# A helical minibinder against MraZ

The starting design was a 78-residue minibinder that laid two helices against the transcriptional regulator MraZ from Planctomycetota. All structures and binding changes here were predicted by computation, not observed in experiments.

The target sequence: MLFLGEYEHNLDQKQRLAIPAEIRDSMSKELHGEAFVAAPGANGALWLWPEKTFAQLSARLGQNLLGEEALVQFERLFFSQAARIPLDSAGRVRIPDRLLARYGLTAQVLVLGVRDHLEVVRPEEWRGKQQELQPLEGEIWRRARAALATEPPK

The starting binder: GEAEKQQALKDIAADIEQAKIDIVIIKKLIPALKDRKRKDPANAEKGQFVIDIAKKMLQNAIKFKAKQKEKYQIVKNS

Predicted structure:
Amino acid sequence: MLFLGEYEHNLDQKQRLAIPAEIRDSMSKELHGEAFVAAPGANGALWLWPEKTFAQLSARLGQNLLGEEALVQFERLFFSQAARIPLDSAGRVRIPDRLLARYGLTAQVLVLGVRDHLEVVRPEEWRGKQQELQPLEGEIWRRARAALATEPPK
Amino acid sequence: GEAEKQQALKDIAADIEQAKIDIVIIKKLIPALKDRKRKDPANAEKGQFVIDIAKKMLQNAIKFKAKQKEKYQIVKNS
């Protein structure tokens, strides 16, 4: 499964966010489930994982935690700031207001596809990140073209 | 009205208090996680992933607390 793209969306007053159709079409109930899990991301953004992907992640995090106080405290903090957010029949998820407030997410957001998860960010924050990456843009695209050239044609 | 204002102040104060608690916990947690990583080099990448998340959760909690303190004063003075 490969989540790709940048999508500008608005949260409605019920905190619903439309999951892009391109993302939804690439999901399956068997591999991803029928919900996302919103959780703290390693880059400071709010990350949305397919629920079955998150279950695999959480199992890996827990493998080394029995009896370790620091890791137990991390687990309590991390998972208490996560939420399961089911897809509705219109392909929307409802992000809890507490998480929206914690991440400064208001009416206008960007949804980023990042291979195995989505990121929900403020547009101004993402524009600032793109300015930091602009000097590296040529190298990034050169690496991408090289990777595509190593695949068989057609 | 006045009732909505007082409820909003209570809600914001609760947010500030929870953020204070989170900050204290995470500040103690990060050194302990770093010590755990140092003592378990075979799992250093997993240990660093956990540390990175904890550091970002700390930054977000600090930013959130400051934002809620500003909001509290605005509502109180309105």
């Amino acid at each position: 499964m490969l989540f790709l793209g940048e999508y500008e969306h608005n949260l409605d007053q019920k905190q619903r966010l439309a999951i892009p159709a391109e993302i939804r079409d690439s999901m399956s109930k068997e591999l991803h489930g029928e919900a996302f899990v919103a959780a703290p991301g390693a880059n400071g953004a709010l990350w949305l994982w397919p629920e079955k992907t998150f279950a695999q992640l959480s199992a890996r995090l827990g493998q080394n935690l029995l009896g370790e106080e620091a890791l137990v405290q991390f687990e309590r903090l991390f998972f208490s700031q996560a939420a399961r957010i089911p897809l509705d029949s219109a392909g929307r998820v409802r992000i809890p207001d507490r998480l929206l407030a914690r991440y400064g997410l208001t009416a206008q957001v960007l949804v980023l596809g990042v291979r195995d998860h989505l990121e929900v960010v403020r547009p101004e924050e993402w524009r600032g990140k793109q300015q930091e990456l602009q000097p590296l843009e040529g190298e990034i695209w050169r690496r991408a073209r090289a990777a595509l050239a190593t695949e068989p044609p057609k | 009205g006045e009732a909505e204002k007082q409820q909003a102040l209570k809600d914001i104060a609760a947010d500030i208090e929870q953020a204070k608690i989170d900050i204290v916990i995470i500040k103690k947690l990060i050194p302990a996680l770093k010590d755990r990583k140092r003592k378990d080099p075979a799992n250093a990448e997993k240990g660093q992933f956990v540390i990175d998340i904890a550091k970002k959760m700390l930054q977000n909690a600090i930013k959130f607390k400051a934002k809620q303190k500003e909001k509290y004063q605005i509502v109180k003075n309105s």

In the middle of the interface, binder I26 and L29 from the first helix, and V50, I53, A54 and M57 from the second, covered a hydrophobic patch around target F74, L77 and F78. To one side, binder D22 formed a salt bridge with target R102, and binder F64 lay against that same arginine. To the other, binder R36 paired with target E68.

## The second helix

K56W: predicted binding held steady against the starting design. The lysine had rested on target loop residue N43 and its neighbour G44, whereas tryptophan reached target G41, A42 and W47. Meanwhile, binder N60 lost its hydrogen bond to the target backbone. Gains and losses may have cancelled, and the start remained the working design.

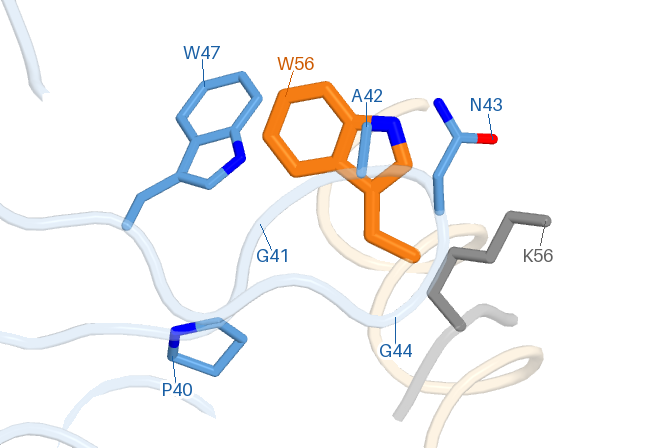
K56W beside target P40 to G44 and W47, with the old side chain in gray, the new one in orange and target residues in blue. The close-ups each come from a single predicted structure, whose polar contacts are dashed; the discussion ignores those that don't recur across predictions.

What N60Y did to predicted binding was reduce it sharply. The asparagine had made a hydrogen bond to the backbone of target G44, which a much longer aromatic side chain probably could not reproduce. The mutant could not be placed reliably on the target, so that explanation was only an inference. Asparagine stayed.

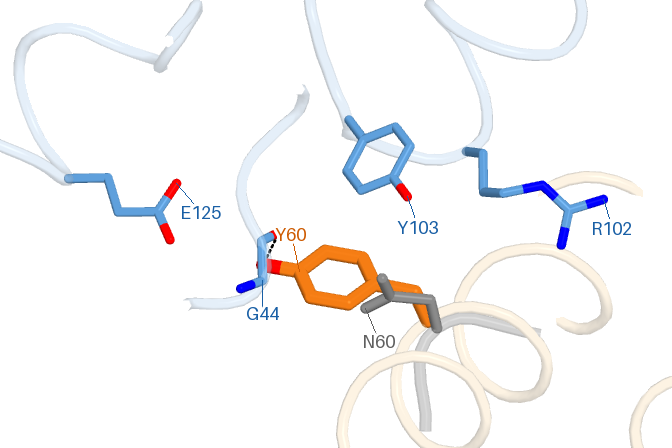
N60Y with target G44, R102, Y103 and E125.

Next came F64W, and computed binding worsened. Phenylalanine had lain against target A101 and R102. The larger double ring may have fitted that helical surface poorly, although the modelled complex was too uncertain to show how. The change was dropped.

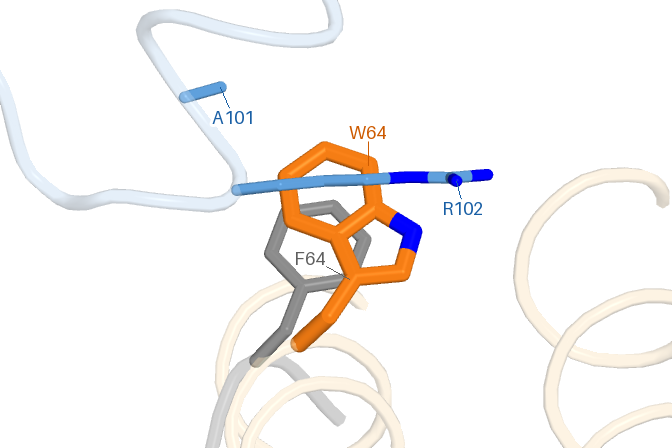
F64W with target A101 and R102.

The K56L mutant was predicted to bind far worse, and was also dropped. It gave up the lysine that had touched target N43 and G44, and no dependable arrangement of the complex emerged. Since the larger, equally uncharged tryptophan had been tolerated, neither bulk nor loss of charge alone explained this.

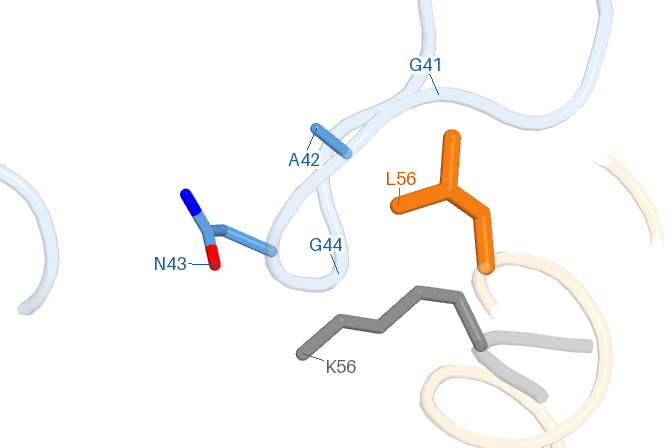
K56L beside target G41, A42, N43 and G44.

With K46F on the binder, predicted affinity rose greatly. Lysine had only grazed target Q63, but phenylalanine settled against target L57, R60, L61 and N64. A hydrophobic ring can cover both leucines and the carbon stretches of polar side chains, which probably accounted for the gain. Binder D52 also picked up contact with target A42. This mutant became the working design.

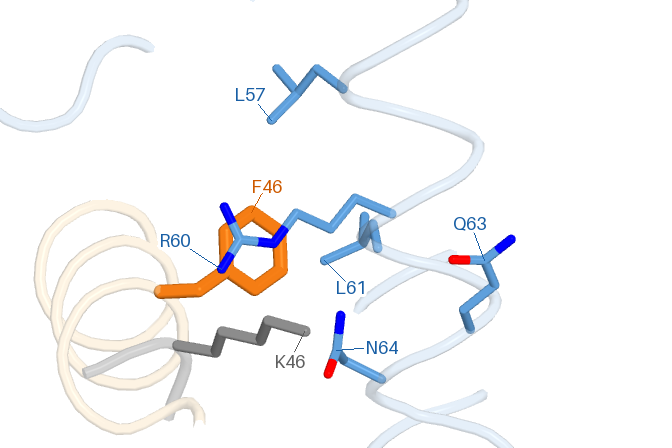
K46F among target L57, R60, L61, Q63 and N64.

Modelled on the target, F46L seemed no different as a binder from the new working design. Leucine kept target R60, L61 and N64 but missed target L57, while binder L33 gained contact with target F74. Apparently a nonaromatic hydrophobe could do much the same job. Phenylalanine was retained.

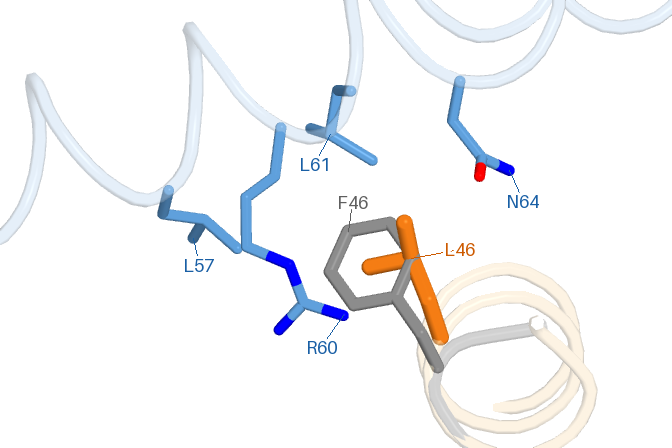
F46L with target L57, R60, L61 and N64.

M57F: predicted binding deteriorated badly. The binder's methionine had nestled among target P40, L77, F78 and Q81, at the centre of the site. A flexible chain can bend into spaces that a rigid ring cannot, a plausible explanation, though the mutant gave no trustworthy structure to check it against. Methionine stayed.

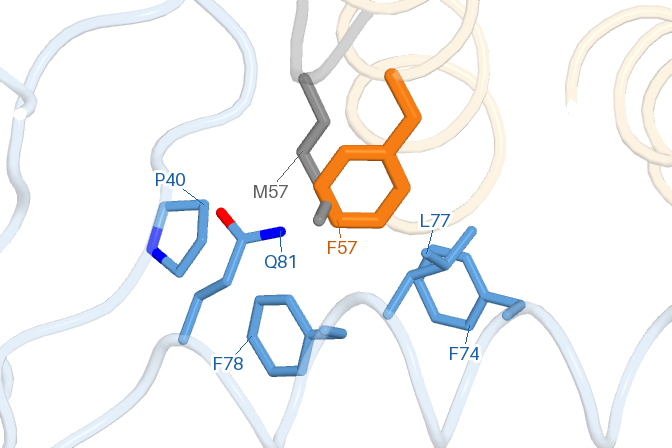
M57F among target P40, F74, L77, F78 and Q81.

What F64Y did to computed binding was essentially nothing. Tyrosine met target A101 and R102 just as phenylalanine had, suggesting that the shared ring mattered and that there was room for a hydroxyl. The working design was unchanged.

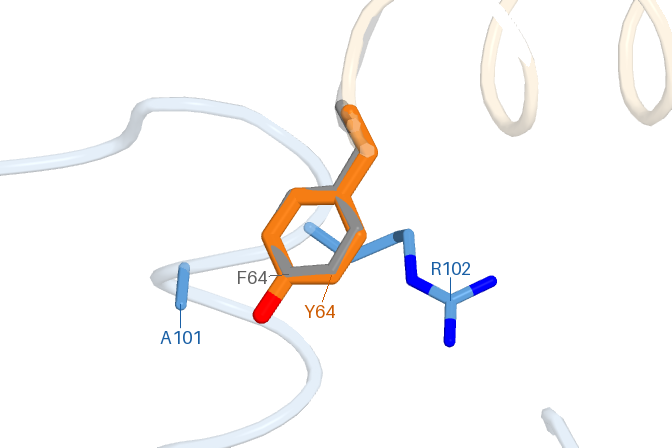
F64Y beside target A101 and R102.

In the case of F64V, predicted binding worsened severely, and the change was discarded. The short, branched valine held no lasting contact with the target, leaving its A101 and R102 out of reach. Taken with tryptophan and tyrosine, this suggested that a single six-membered ring best matched the surface.

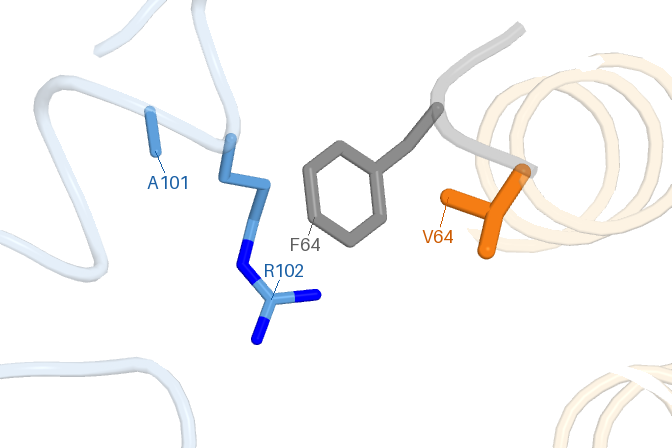
F64V with target A101 and R102.

The M57E mutant was predicted to bind much more weakly. Glutamate still touched target P40 and L77, and even added a salt bridge to target R102 and a hydrogen bond to target Y103. But it lost target F78 and Q81, and binder I25, A54 and F64 each gave up a nonpolar contact. The new polar bonds probably could not repay the cost of putting a charge in such oily surroundings. Methionine again stayed.

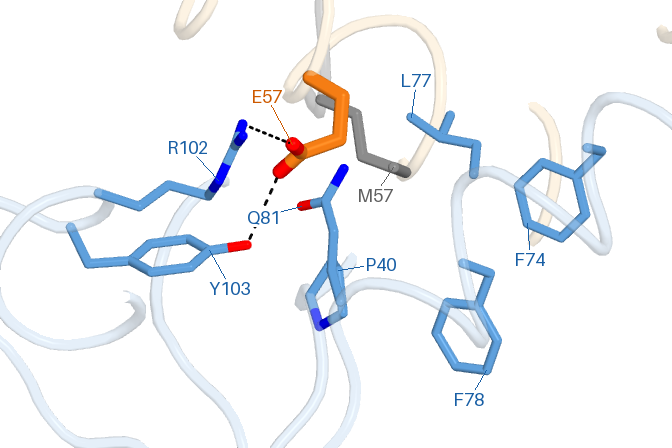
M57E with target P40, L77, F78, Q81, R102 and Y103.

With K56G on the binder, computed affinity increased. Where lysine had leaned on target N43 and G44, glycine merely brushed the target's G41 to G44 stretch. Elsewhere, binder I53 gained target G41, binder M57 gained target F74, and binder N60 formed a hydrogen bond to target R102, although binder F49 and D52 lost contacts. The helix may have reseated itself, since size alone could not order the results for glycine, leucine and tryptophan. The working design became K46F/K56G.

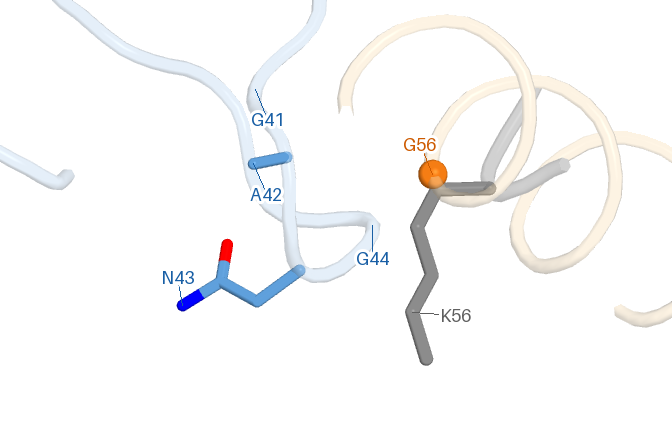
K56G beside target G41, A42, N43 and G44.

## The first helix and the start of the second

In the modelled complex, A32M seemed neither a stronger nor a weaker binder. Alanine had scarcely reached target A70, and methionine made fuller contact with it. Covering one small side chain at the edge of the patch apparently added little, and the change was not kept.

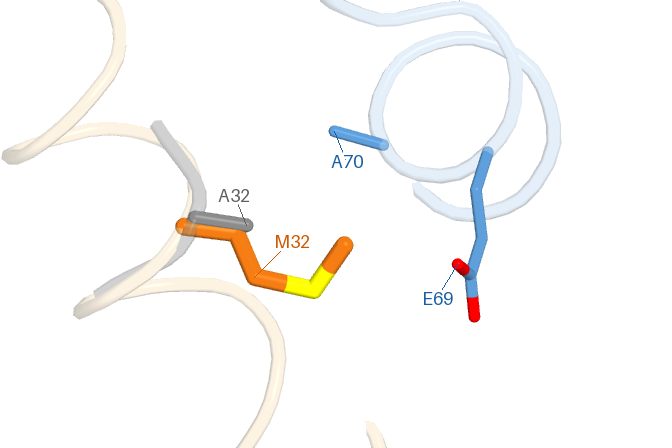
A32M with target E69 and A70.

R36K: predicted binding held level. In the working design, arginine had touched target N64 and formed a salt bridge with target E68. Lysine exchanged both for contact with target L71, so that particular salt bridge appeared dispensable. Arginine nevertheless remained.

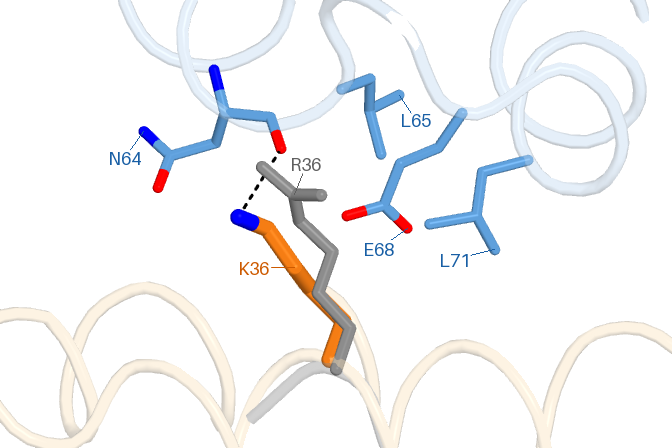
R36K near target N64, L65, E68 and L71.

What I26L did to predicted binding was next to nothing. Isoleucine and leucine both rested on target L77, a hydrophobic contact that seemed indifferent to where the side chain branched. The working design kept isoleucine.

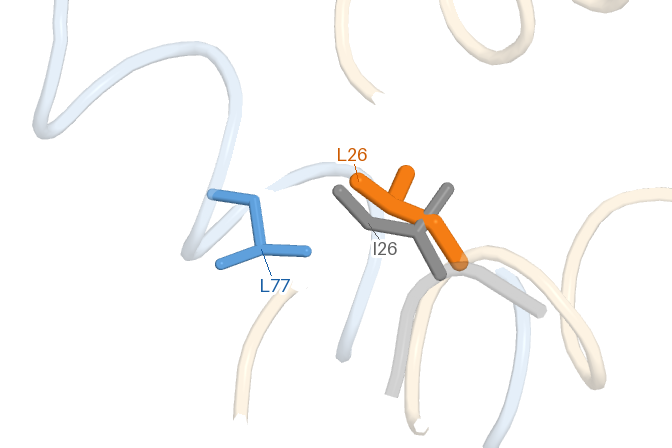
I26L beside target L77.

Then came F46L again, now alongside binder G56, and computed binding held. As before, leucine lost target L57 and kept target R60, L61 and N64. Binder L33 and R36 gained contacts, while binder A54 lost target F74. Leucine thus looked an adequate substitute in both settings, but phenylalanine was carried forward.

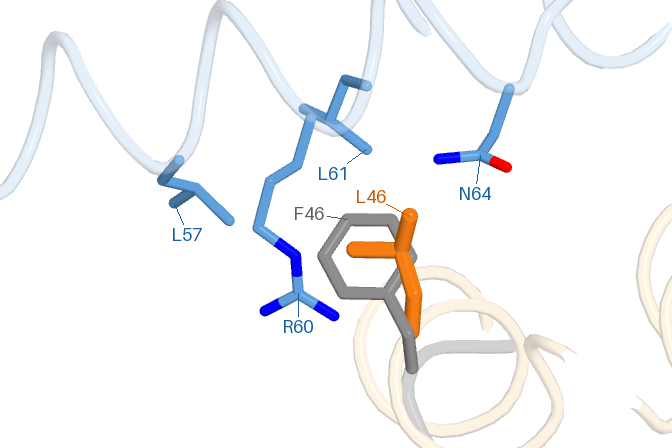
F46L among target L57, R60, L61 and N64.

The L29A mutant was predicted to bind the target better. Leucine had touched target A70 and F74, and alanine kept only the latter. Along the same helix, however, binder D22, I25 and A32 gained contacts with target L77, Q73 and L71, respectively. The smaller side chain may have let the first helix settle closer, outweighing the contacts that binder V50 and I53 lost with target F74. The working design became L29A/K46F/K56G.

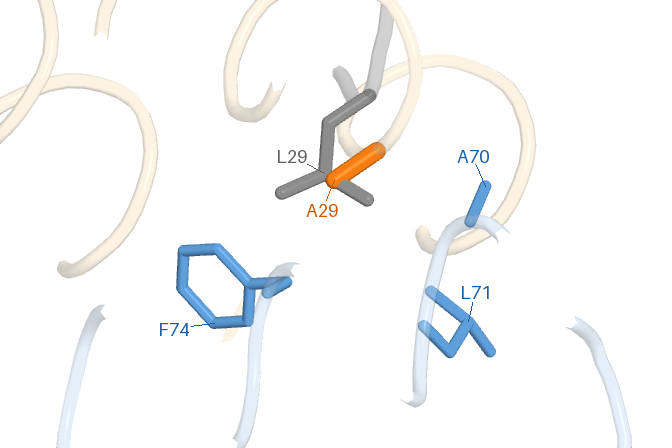
L29A with target A70, L71 and F74.

## Acidic residues at the rim

With D22E on the binder, predicted affinity matched that of the working design. Glutamate preserved the contact with target L77 and the salt bridge to target R102, and added a hydrogen bond to target Q81. Such a bond competes with water, which may be why it brought no clear gain. Aspartate stayed.

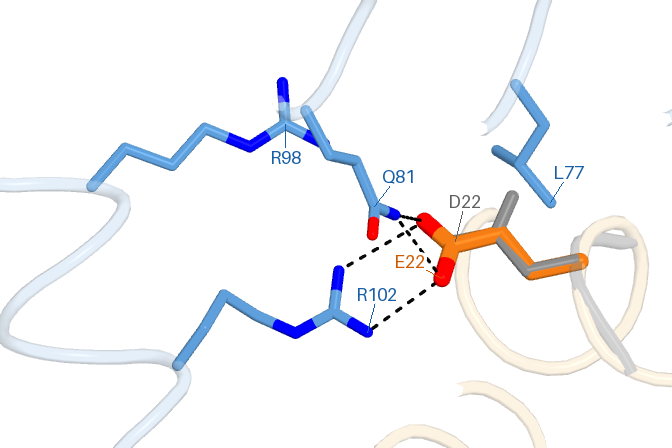
D22E with target L77, Q81, R98 and R102.

Modelled in the complex, D52E seemed to bind about as well as the working design. Both acids touched target A42, which offered no charge to pair with. Binder D22 gained a hydrogen bond to target Q81, while binder F49 lost contact with target A42. The change was not adopted.

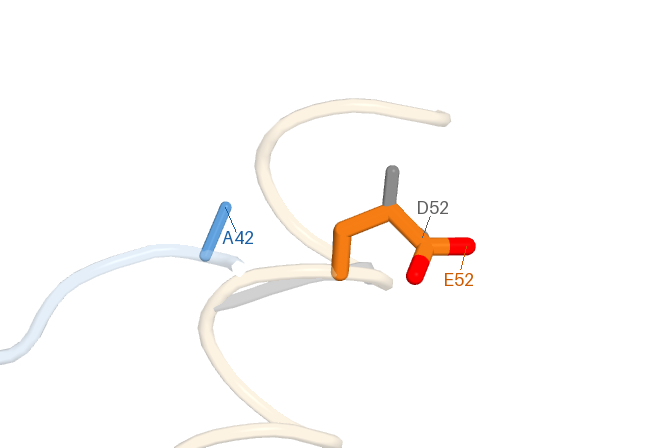
D52E beside target A42.

## The interface as a whole

The best design overall was L29A/K46F/K56G, predicted to bind far better than the start, with a confidently modelled interface.

Its sequence: GEAEKQQALKDIAADIEQAKIDIVIIKKAIPALKDRKRKDPANAEFGQFVIDIAKGMLQNAIKFKAKQKEKYQIVKNS

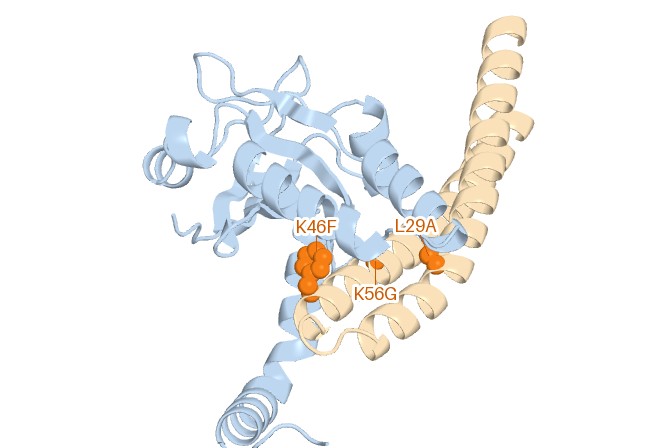
The whole final complex, with the target in pale blue, the binder in pale orange and the changes L29A/K46F/K56G as orange spheres.

The predictions favored a hydrophobic centre, with a flexible methionine at binder position 57 against target P40, F74, L77 and F78, supported by isoleucine or leucine at binder position 26. On one flank they favored phenylalanine or leucine at binder position 46, against the helix around target L61. On the other they favored phenylalanine or tyrosine at binder position 64, over target A101 and R102, with asparagine at binder position 60 bonding to the target backbone. Alanine at binder position 29 and glycine at 56 were preferred too, perhaps because they let their neighbours fit better. Swaps that preserved charge at binder positions 22, 36 and 52 mattered little.

The binder residues to avoid, by these predictions, were phenylalanine or glutamate at 57, tyrosine at 60, valine or tryptophan at 64, leucine at 56 and lysine at 46.